Mutations in a nanobody designed against a DUF433 protein

The target was a DUF433 domain-containing protein from Thermoproteota.

Target sequence: MPVVKTPGVLGGSARIEGTRIAVWMIVSLIRSGWTVEQILEEYPGLTREQVEEALAYYEEHRDEVDGEIERADELWEIGKRHSEADLRAREAEEALRRALREAG

Starting nanobody, numbered sequentially along the chain: DVQLVESGGGLVQPGGSLRLSCAYSGSYYYIFLADWYRQAPGKERELVAGIDSIIDDYADSTNYADSVKGRFTISRDSAKNTVYLQMNSLKPEDTAVYYCNALGGGRDSISPYWGQGTQVTVSS

A model of the two together, with the target as the first chain:
């Protein structure tokens, strides 16, 4: 089962053909402490051969995949800042509503 | 920990429409993808539609199984933390439990998440 890239699918990331599972996702799961068996149990349509092919691709394209993991970390940080700003806005709105109720 | 809750399933006649929702909540800051799968009795769970998730939403990349192209539309509303599957022109073959799946987290805690599923039944 080959690893393929398709414009418009997962940003063009190398992925397991026939799935929406990118090589960088497999690598990130393993770095996070997942075993291949746990990945296979989580995604019943995957085979061990497919996961092993993704890992073999990583061994030959480390800079590409590591760069994708770094981008994912950056997106996580952006999402954290966005989520924290949204929480502060909701807290300010609730505080204003509370003040208006107490004044009335 | 991320929680996914599907809703919007039900019984519908052939040719009808349903909109499924997948609301995500919990300890996460980014959802890298959100996908809908389905599983009919006695069959393997199969991908139906997927959407790549980006915080700054200029254009979502969407993908569909051939069997649903032109009939189903996946979309998201980031302000509501929800992914939708609009299902039109439903056929008896679309009868299944529909599951949403997401990949979320970051540097040290990326993980896949699944909802518990919502039943869609298409029959006369």
């Amino acid at each position: 089962m080959p690893v393929v890239k398709t414009p418009g699918v997962l940003g063009g990331s190398a992925r397991i053909e026939g799935t929406r599972i990118a090589v960088w996702m497999i690598v990130s799961l393993i770095r996070s402490g997942w075993t291949v068996e746990q990945i296979l149990e989580e995604y019943p349509g995957l085979t061990r051969e497919q996961v092993e092919e993704a890992l073999a691709y990583y061994e030959e394209h480390r800079d590409e995949v590591d760069g994708e993991i770094e981008r994912a970390d950056e997106l996580w940080e952006i999402g954290k800042r966005h989520s924290e700003a949204d929480l502060r806005a909701r807290e300010a709105e609730e505080a204003l509503r509370r003040a208006l109720r107490e004044a009335g | 920990d991320v929680q996914l809750v599907e809703s919007g399933g039900g019984l519908v006649q052939p040719g009808g429409s349903l909109r499924l929702s997948c609301a995500y909540s919990g300890s996460y800051y980014y959802i890298f993808l959100a996908d809908w799968y389905r599983q009919a009795p006695g069959k393997e769970r199969e991908l139906v539609a997927g959407i790549d998730s980006i915080i700054d939403d200029y254009a979502d990349s969407t993908n569909y199984a051939d069997s649903v192209k032109g009939r189903f539309t996946i979309s998201r509303d980031s302000a509501k933390n929800t992914v939708y599957l609009q299902m039109n022109s439903l056929k008896p073959e679309d009868t299944a439990v529909y599951y949403c799946n997401a990949l979320g987290g970051g540097r040290d805690s990326i993980s896949p998440y699944w909802g518990q599923g919502t039943q869609v039944t298409v029959s006369s």

All structures and changes in binding were predicted computationally, and none was confirmed by measurement.

1. The first trial made G105→L in CDR3, where glycine had only grazed the target's W76. The predicted outcome was a loss of affinity, and the starting design remained the reference. Leucine did rest against W76, but that may not have repaid the cost of crowding or stiffening the loop.

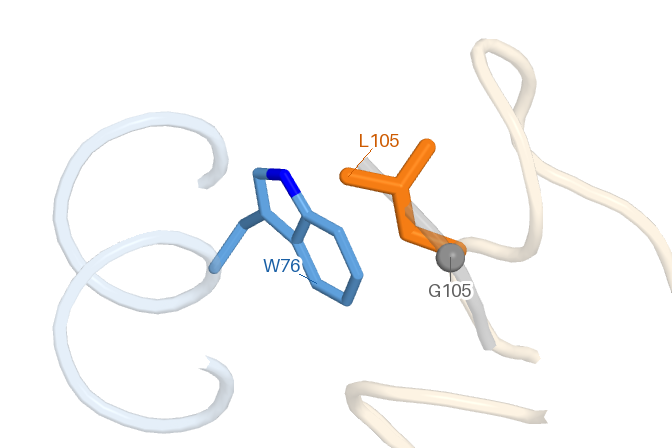
G105→L beside W76, with the old side chain in gray, the new one in orange and target residues in blue. Throughout, dashed lines are the polar contacts of just the one model drawn; the description keeps to bonds found in a majority of the models.

2. G50→L enlarged a CDR2 glycine that lay at the edge of the target's R20. The model suggested that this severely hindered recognition, and it found no reliable binding arrangement. Leucine probably lacked room near this arginine, which formed salt bridges with the binder's D35 and D52.

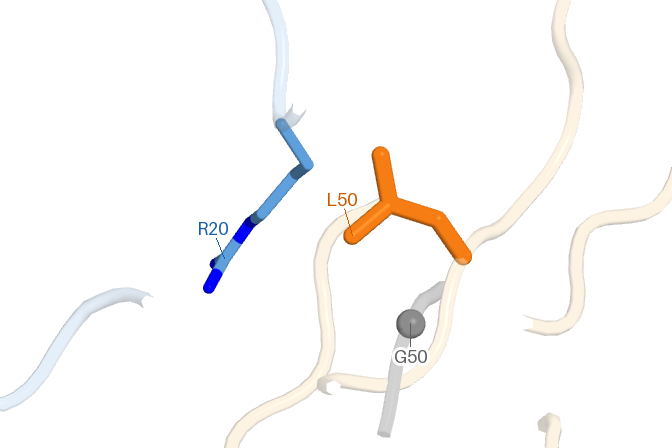
G50→L near the target's R20.

3. G50→D placed an acid at the same position beside the target's R20. Predicted binding went down sharply, again without a dependable structure. Complementary charge did not help, which pointed to a need for glycine's small size or backbone freedom.

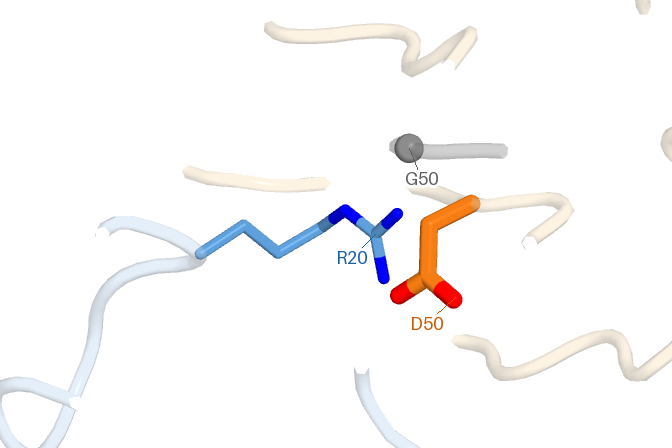
G50→D near the target's R20.

4. F32→L/I55→L/I110→L/P112→Y altered all three CDRs. On the target, F32 had touched W24, A72 and L75; I110, W24 and S28; and P112, W34, E42 and Y43. I55 had no steady partner. The set was predicted to disfavor binding. The binder shifted, and its L55 reached G11, E68 and R71, but L32 kept only L75, L110 only W24 and Y112 only Y43. These losses probably outweighed the gains.

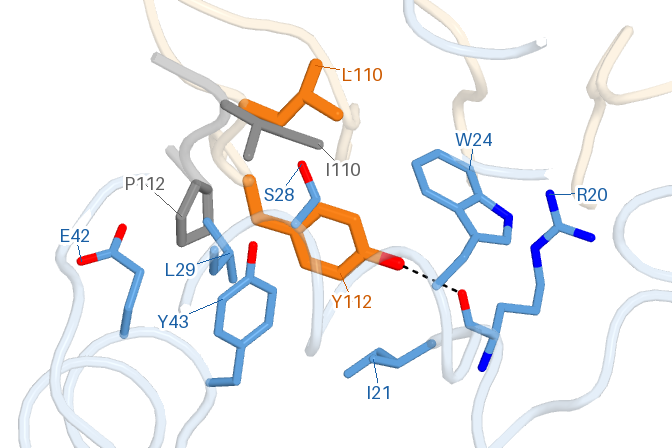
P112→Y and I110→L among the target's W24, S28, E42 and Y43.

5. P112→V replaced only the CDR3 proline lying against the target's W34, E42 and Y43. Swapping in valine gave a stronger predicted binder, which became the reference. Valine kept those partners and added the target's L29, while the binder's I54 met L75. A compact, branched side chain apparently filled this largely hydrophobic site better.

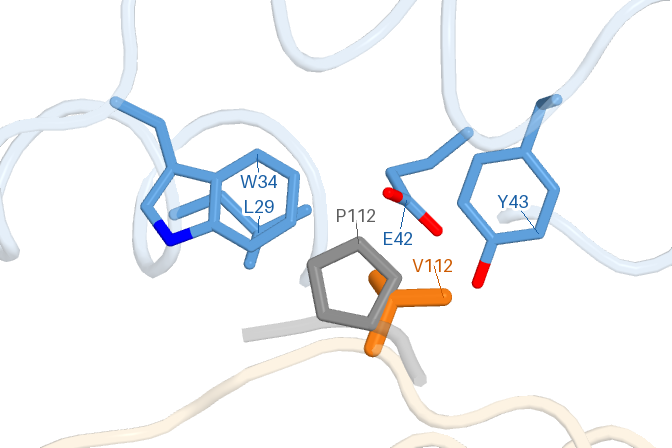
P112→V with the target's L29, W34, E42 and Y43.

6. R107→K exchanged basic residues at a CDR3 position that brushed the target's W76. The predicted outcome was essentially unchanged affinity, and the reference stood. Lysine found no lasting contact, suggesting that the arginine side chain had contributed little.

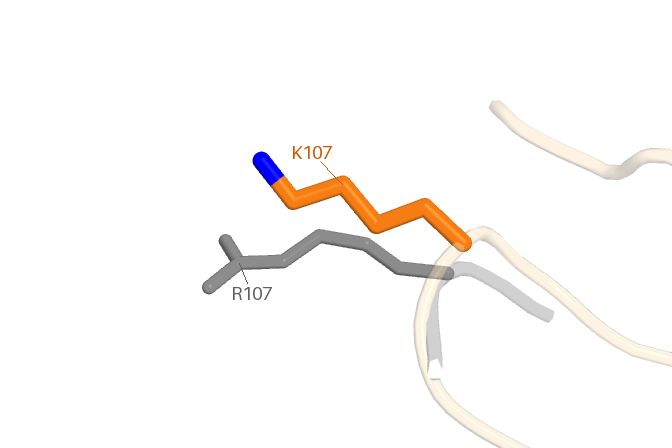
R107→K, with no target residue close enough to be drawn.

7. Y29→T/L33→Y/I51→V/D56→R changed CDR1 and CDR2. The binder's Y29 had skimmed the target's G79, K80 and S83, L33 had touched M25, I51 had made a backbone hydrogen bond to R20, and D56 had been free. Modelling suggested that the set hindered recognition. Y33 kept M25 and gained a hydrogen bond to Y43, V51 kept the backbone bond, T29 only grazed G79, and R56 stayed free. The contacts did not clearly explain the decline.

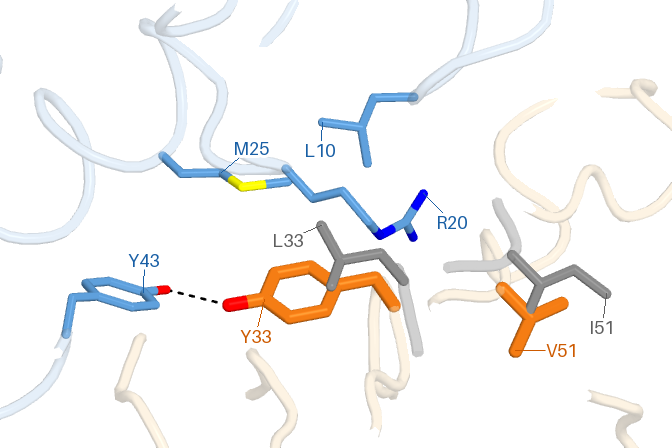
L33→Y and I51→V near the target's R20, M25 and Y43.

8. Y30→I/G105→A/I110→F/V112→P included a return to proline. Y30 had lain against the target's L75 and W76, G105 near W76, I110 against W24, S28 and L29, and V112 in the site around L29 and Y43. Predicted binding went down. A105 gained W76, but I30 lost L75, and both F110 and P112 lost L29. Undoing the valine substitution probably accounted for part of the decline.

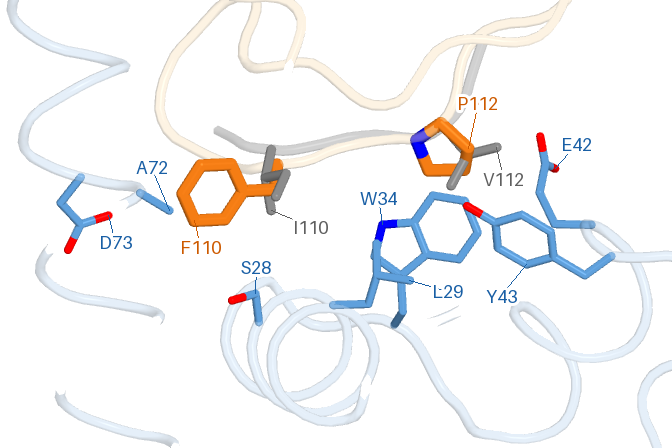
I110→F and V112→P near the target's S28, L29, W34 and Y43.

9. Y28→F/Y29→F/G105→A/S111→G removed hydroxyl groups and added a methyl. The binder's Y28 had touched the target's K80 and E84, while Y29 had lightly met G79, K80 and S83, G105 had grazed W76, and S111 had bordered L29 and W34. Their predicted influence on binding was about neutral, so the reference was kept. F28 moved to G79 and S83, F29 disengaged, A105 met W76, and G111 stayed peripheral. The binder's W114 lost a hydrogen bond to E42. Gains and losses may have cancelled.

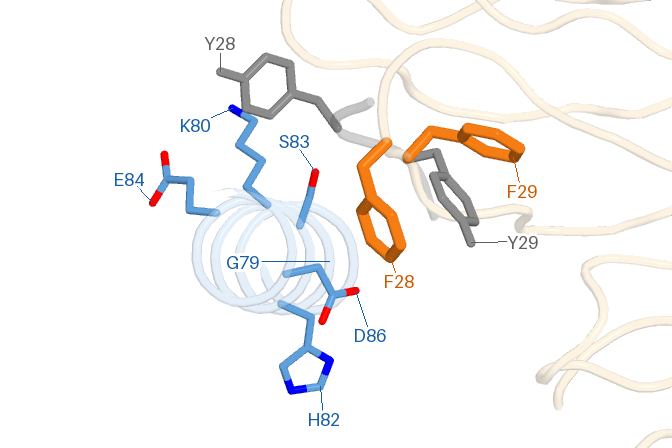
Y28→F and Y29→F near the target's G79, K80, S83 and E84.

10. In Y29→F/I54→D/I110→M/V112→P, the binder's Y29 had only skirted the target, I54 had touched L75, and I110 and V112 had shared L29 within their respective sites. The swaps left a weaker predicted binder. F29 lost contact, D54 turned to G11, M110 retained only W24, and P112 gave up L29. Reduced hydrophobic contact was a plausible cause, though no single mutation could be blamed.

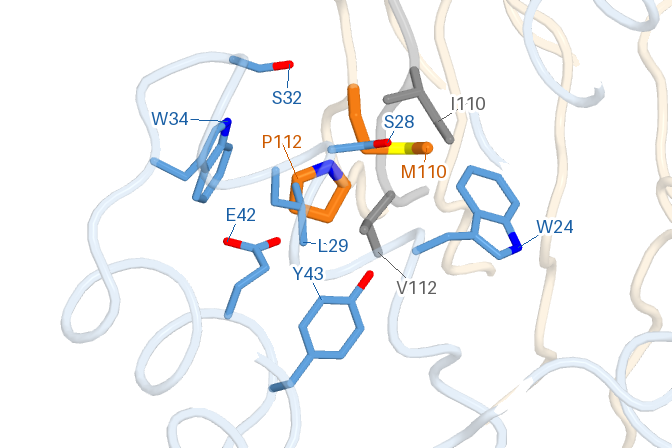
I110→M and V112→P near the target's W24, S28, L29 and W34.

11. G106→V replaced a CDR3 glycine whose backbone hydrogen-bonded to the target's W76. The prediction was for little change in affinity, and the reference stayed. That bond disappeared, but the binder's R107 formed a salt bridge with D73 and the I110 backbone bonded to S32. The loop seemed to have traded one set of interactions for a comparable one.

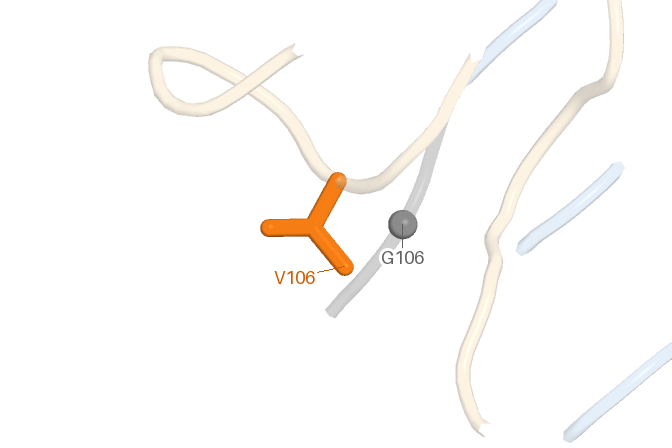
G106→V, with no target residue near enough to be shown.

12. V112→N put an amide in place of the valine nestled among the target's L29, W34, E42 and Y43. The model indicated greatly impaired recognition and gave no trustworthy complex. With the rest of this loop unchanged, asparagine may have been unable to make up for valine's hydrophobic contacts.

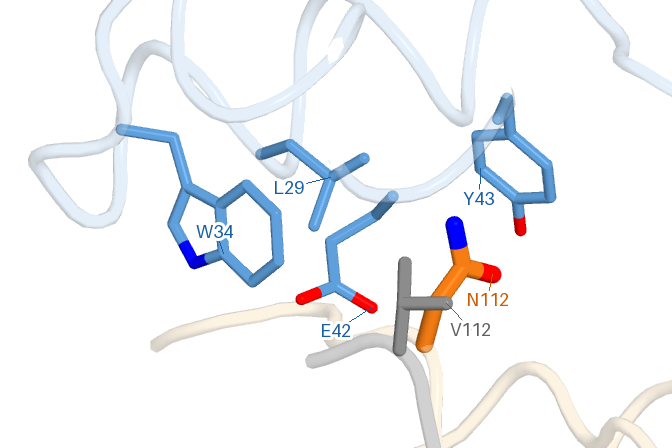
V112→N laid onto the reference structure, beside the target's L29, W34, E42 and Y43.

13. Y28→Q/Y30→F/S109→Y/I110→S altered CDR1 and CDR3. Y28 had touched the target's K80 and E84, Y30 had touched L75 and W76, S109 had grazed S32 and W76, and I110 had covered W24, S28 and L29. Computed binding fell steeply. Y109 reached W24, S28 and A72, hydrogen-bonding to the A72 backbone, and F30 traded W76 for G79, but Q28 and S110 made only faint contact. The new tyrosine apparently could not compensate for the other changes.

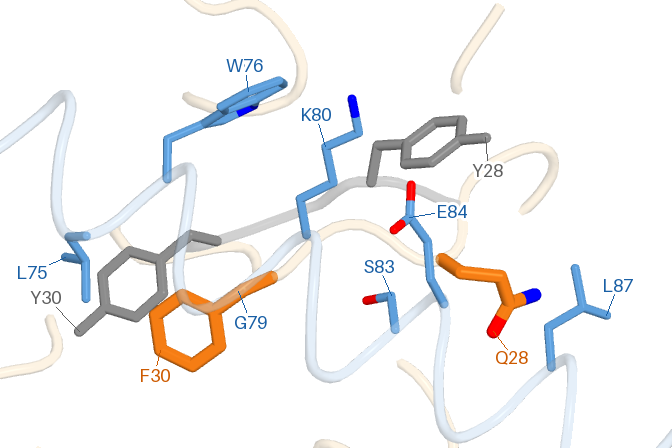
Y30→F and Y28→Q near the target's L75, W76, K80 and E84.

14. S111→R lengthened a CDR3 residue on the fringe of the target's L29 and W34. This mutation in the binding region was predicted to disfavor binding. Arginine found no stable partner, and a long, charged side chain was probably ill suited to this hydrophobic edge.

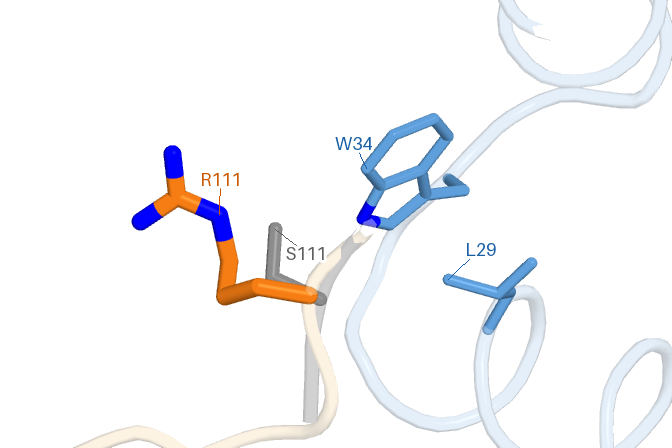
S111→R near the target's L29 and W34.

15. Y29→F, now made alone, removed the hydroxyl from a CDR1 tyrosine in light contact with the target's G79, K80 and S83. The swap left a weaker predicted binder. Phenylalanine no longer approached K80, while the binder's I54 moved from L75 to W24 and its N63 lost V9. These scattered changes offered no firm explanation.

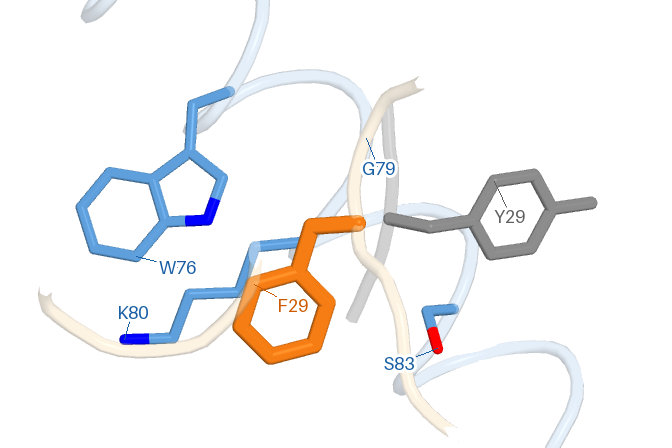
Y29→F near the target's G79, K80 and S83.

16. S111→V put a branched hydrophobic residue where serine had bordered the target's L29 and W34. The predicted outcome was a large loss of affinity. Valine made no steady contact either. Since glycine had been tolerated in trial 9, the position probably needed a small residue to preserve the loop's shape.

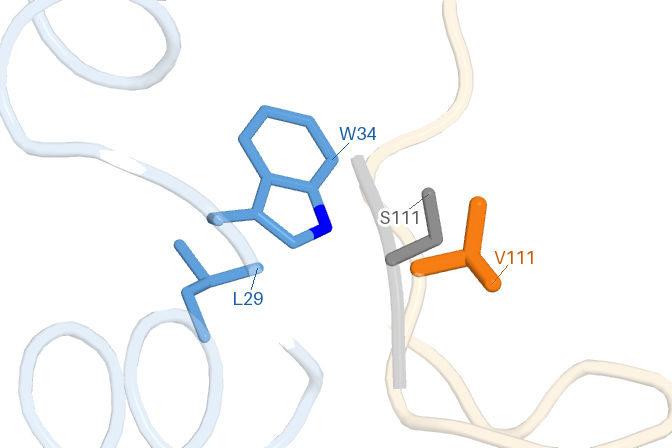
S111→V near the target's L29 and W34.

17. F32→P/G50→R/I55→M/D57→L changed CDR1 and CDR2. F32 had rested against the target's W24 and A72, G50 had bordered R20, I55 had brushed R71 and L75, and D57 had been free. Modelling suggested a severe loss of recognition, with no reliable complex. Given trials 2 and 3, replacing G50 may have sufficed, although proline could also have distorted CDR1.

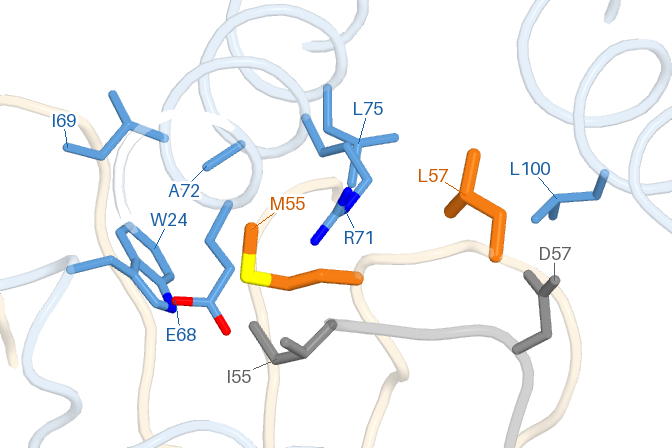
I55→M and D57→L near the target's E68, R71, A72 and L75.

18. L103→F introduced a ring where a CDR3 leucine had touched the target's W24 and M25. Predicted binding went up, and this design, still carrying V112, became the reference. Phenylalanine kept both partners and extended to L29, although the binder's I110 loosened from S28 and L29. The broader side chain probably covered this hydrophobic patch more completely.

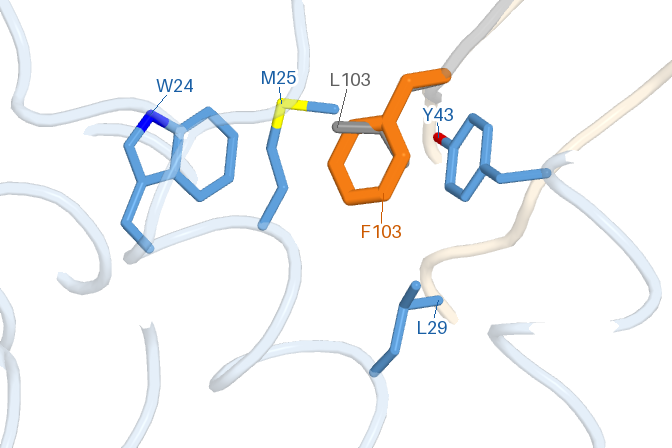
L103→F with the target's W24, M25, L29 and Y43.

19. Y28→F/D56→W/I110→W/V112→N again spanned all three CDRs. The Y28 backbone had bonded to the target's S83, D56 had been free, I110 had only skimmed S28, L29, S32 and W34, and V112 had touched L29, W34, E42 and Y43. The set was predicted to favor binding and became the reference. F28 disengaged, but W56 lay against G67, E68 and R71. W110 spanned W24, S28, A72 and W76, hydrogen-bonding to D73 and, through its backbone, to S32. N112 hydrogen-bonded to E42 and Y43. The added tryptophan surface may have driven the gain, though neither tryptophan was tested alone. The contrast with trial 12 suggested that asparagine's effect depended on its neighbors.

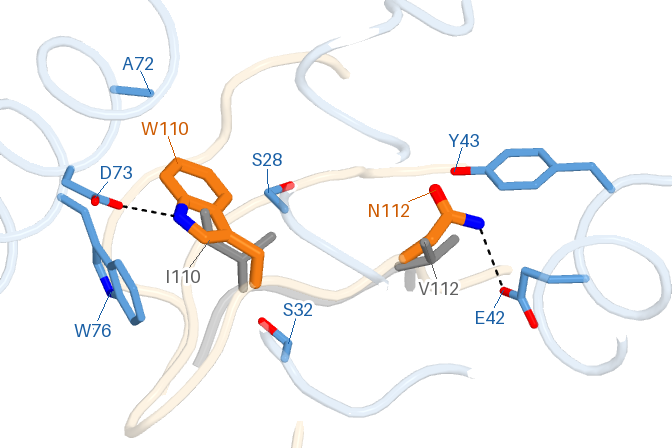
I110→W and V112→N among the target's S28, S32, E42, Y43, D73 and W76.

This last design was the best overall, with a confidently modelled interface and far better predicted binding than the start. Its net changes were Y28→F/D56→W/L103→F/I110→W/P112→N.

Final sequence: DVQLVESGGGLVQPGGSLRLSCAYSGSFYYIFLADWYRQAPGKERELVAGIDSIIWDYADSTNYADSVKGRFTISRDSAKNTVYLQMNSLKPEDTAVYYCNAFGGGRDSWSNYWGQGTQVTVSS

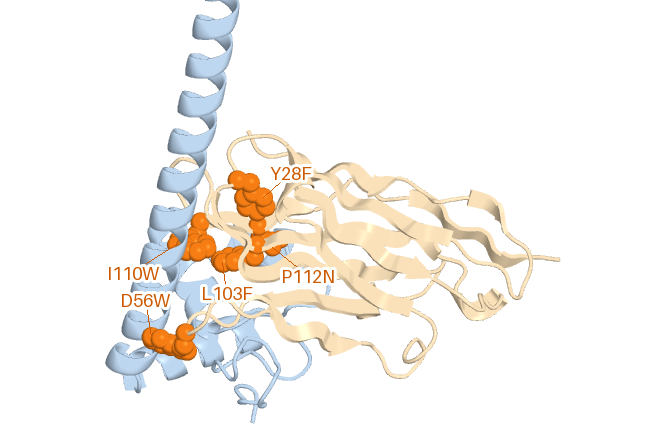
The final complex, with the target pale blue, the binder pale orange and the side chains that differ from the start as orange spheres.

Taken together, the predictions favored broad hydrophobic coverage of the target's W24, M25 and L29, supplied by the binder's F32, L33 and F103. The best design also placed large aromatics at binder positions 110 and 56, against the target's helical surface from G67 to W76, and retained Y29 and Y30 along L75 to S83. The target's R20 was held by the acidic D35 and D52 and the polar N63, while framework W114 engaged E42. At binder position 112, the predictions favored valine over proline, and accepted asparagine only in the final combination.

The predictions also favored keeping glycine at binder position 50 and small residues at 105 and 111. They argued against adding bulk at those positions, removing the Y29 hydroxyl on its own, or making combinations that reduced the hydrophobic contact of residue 110.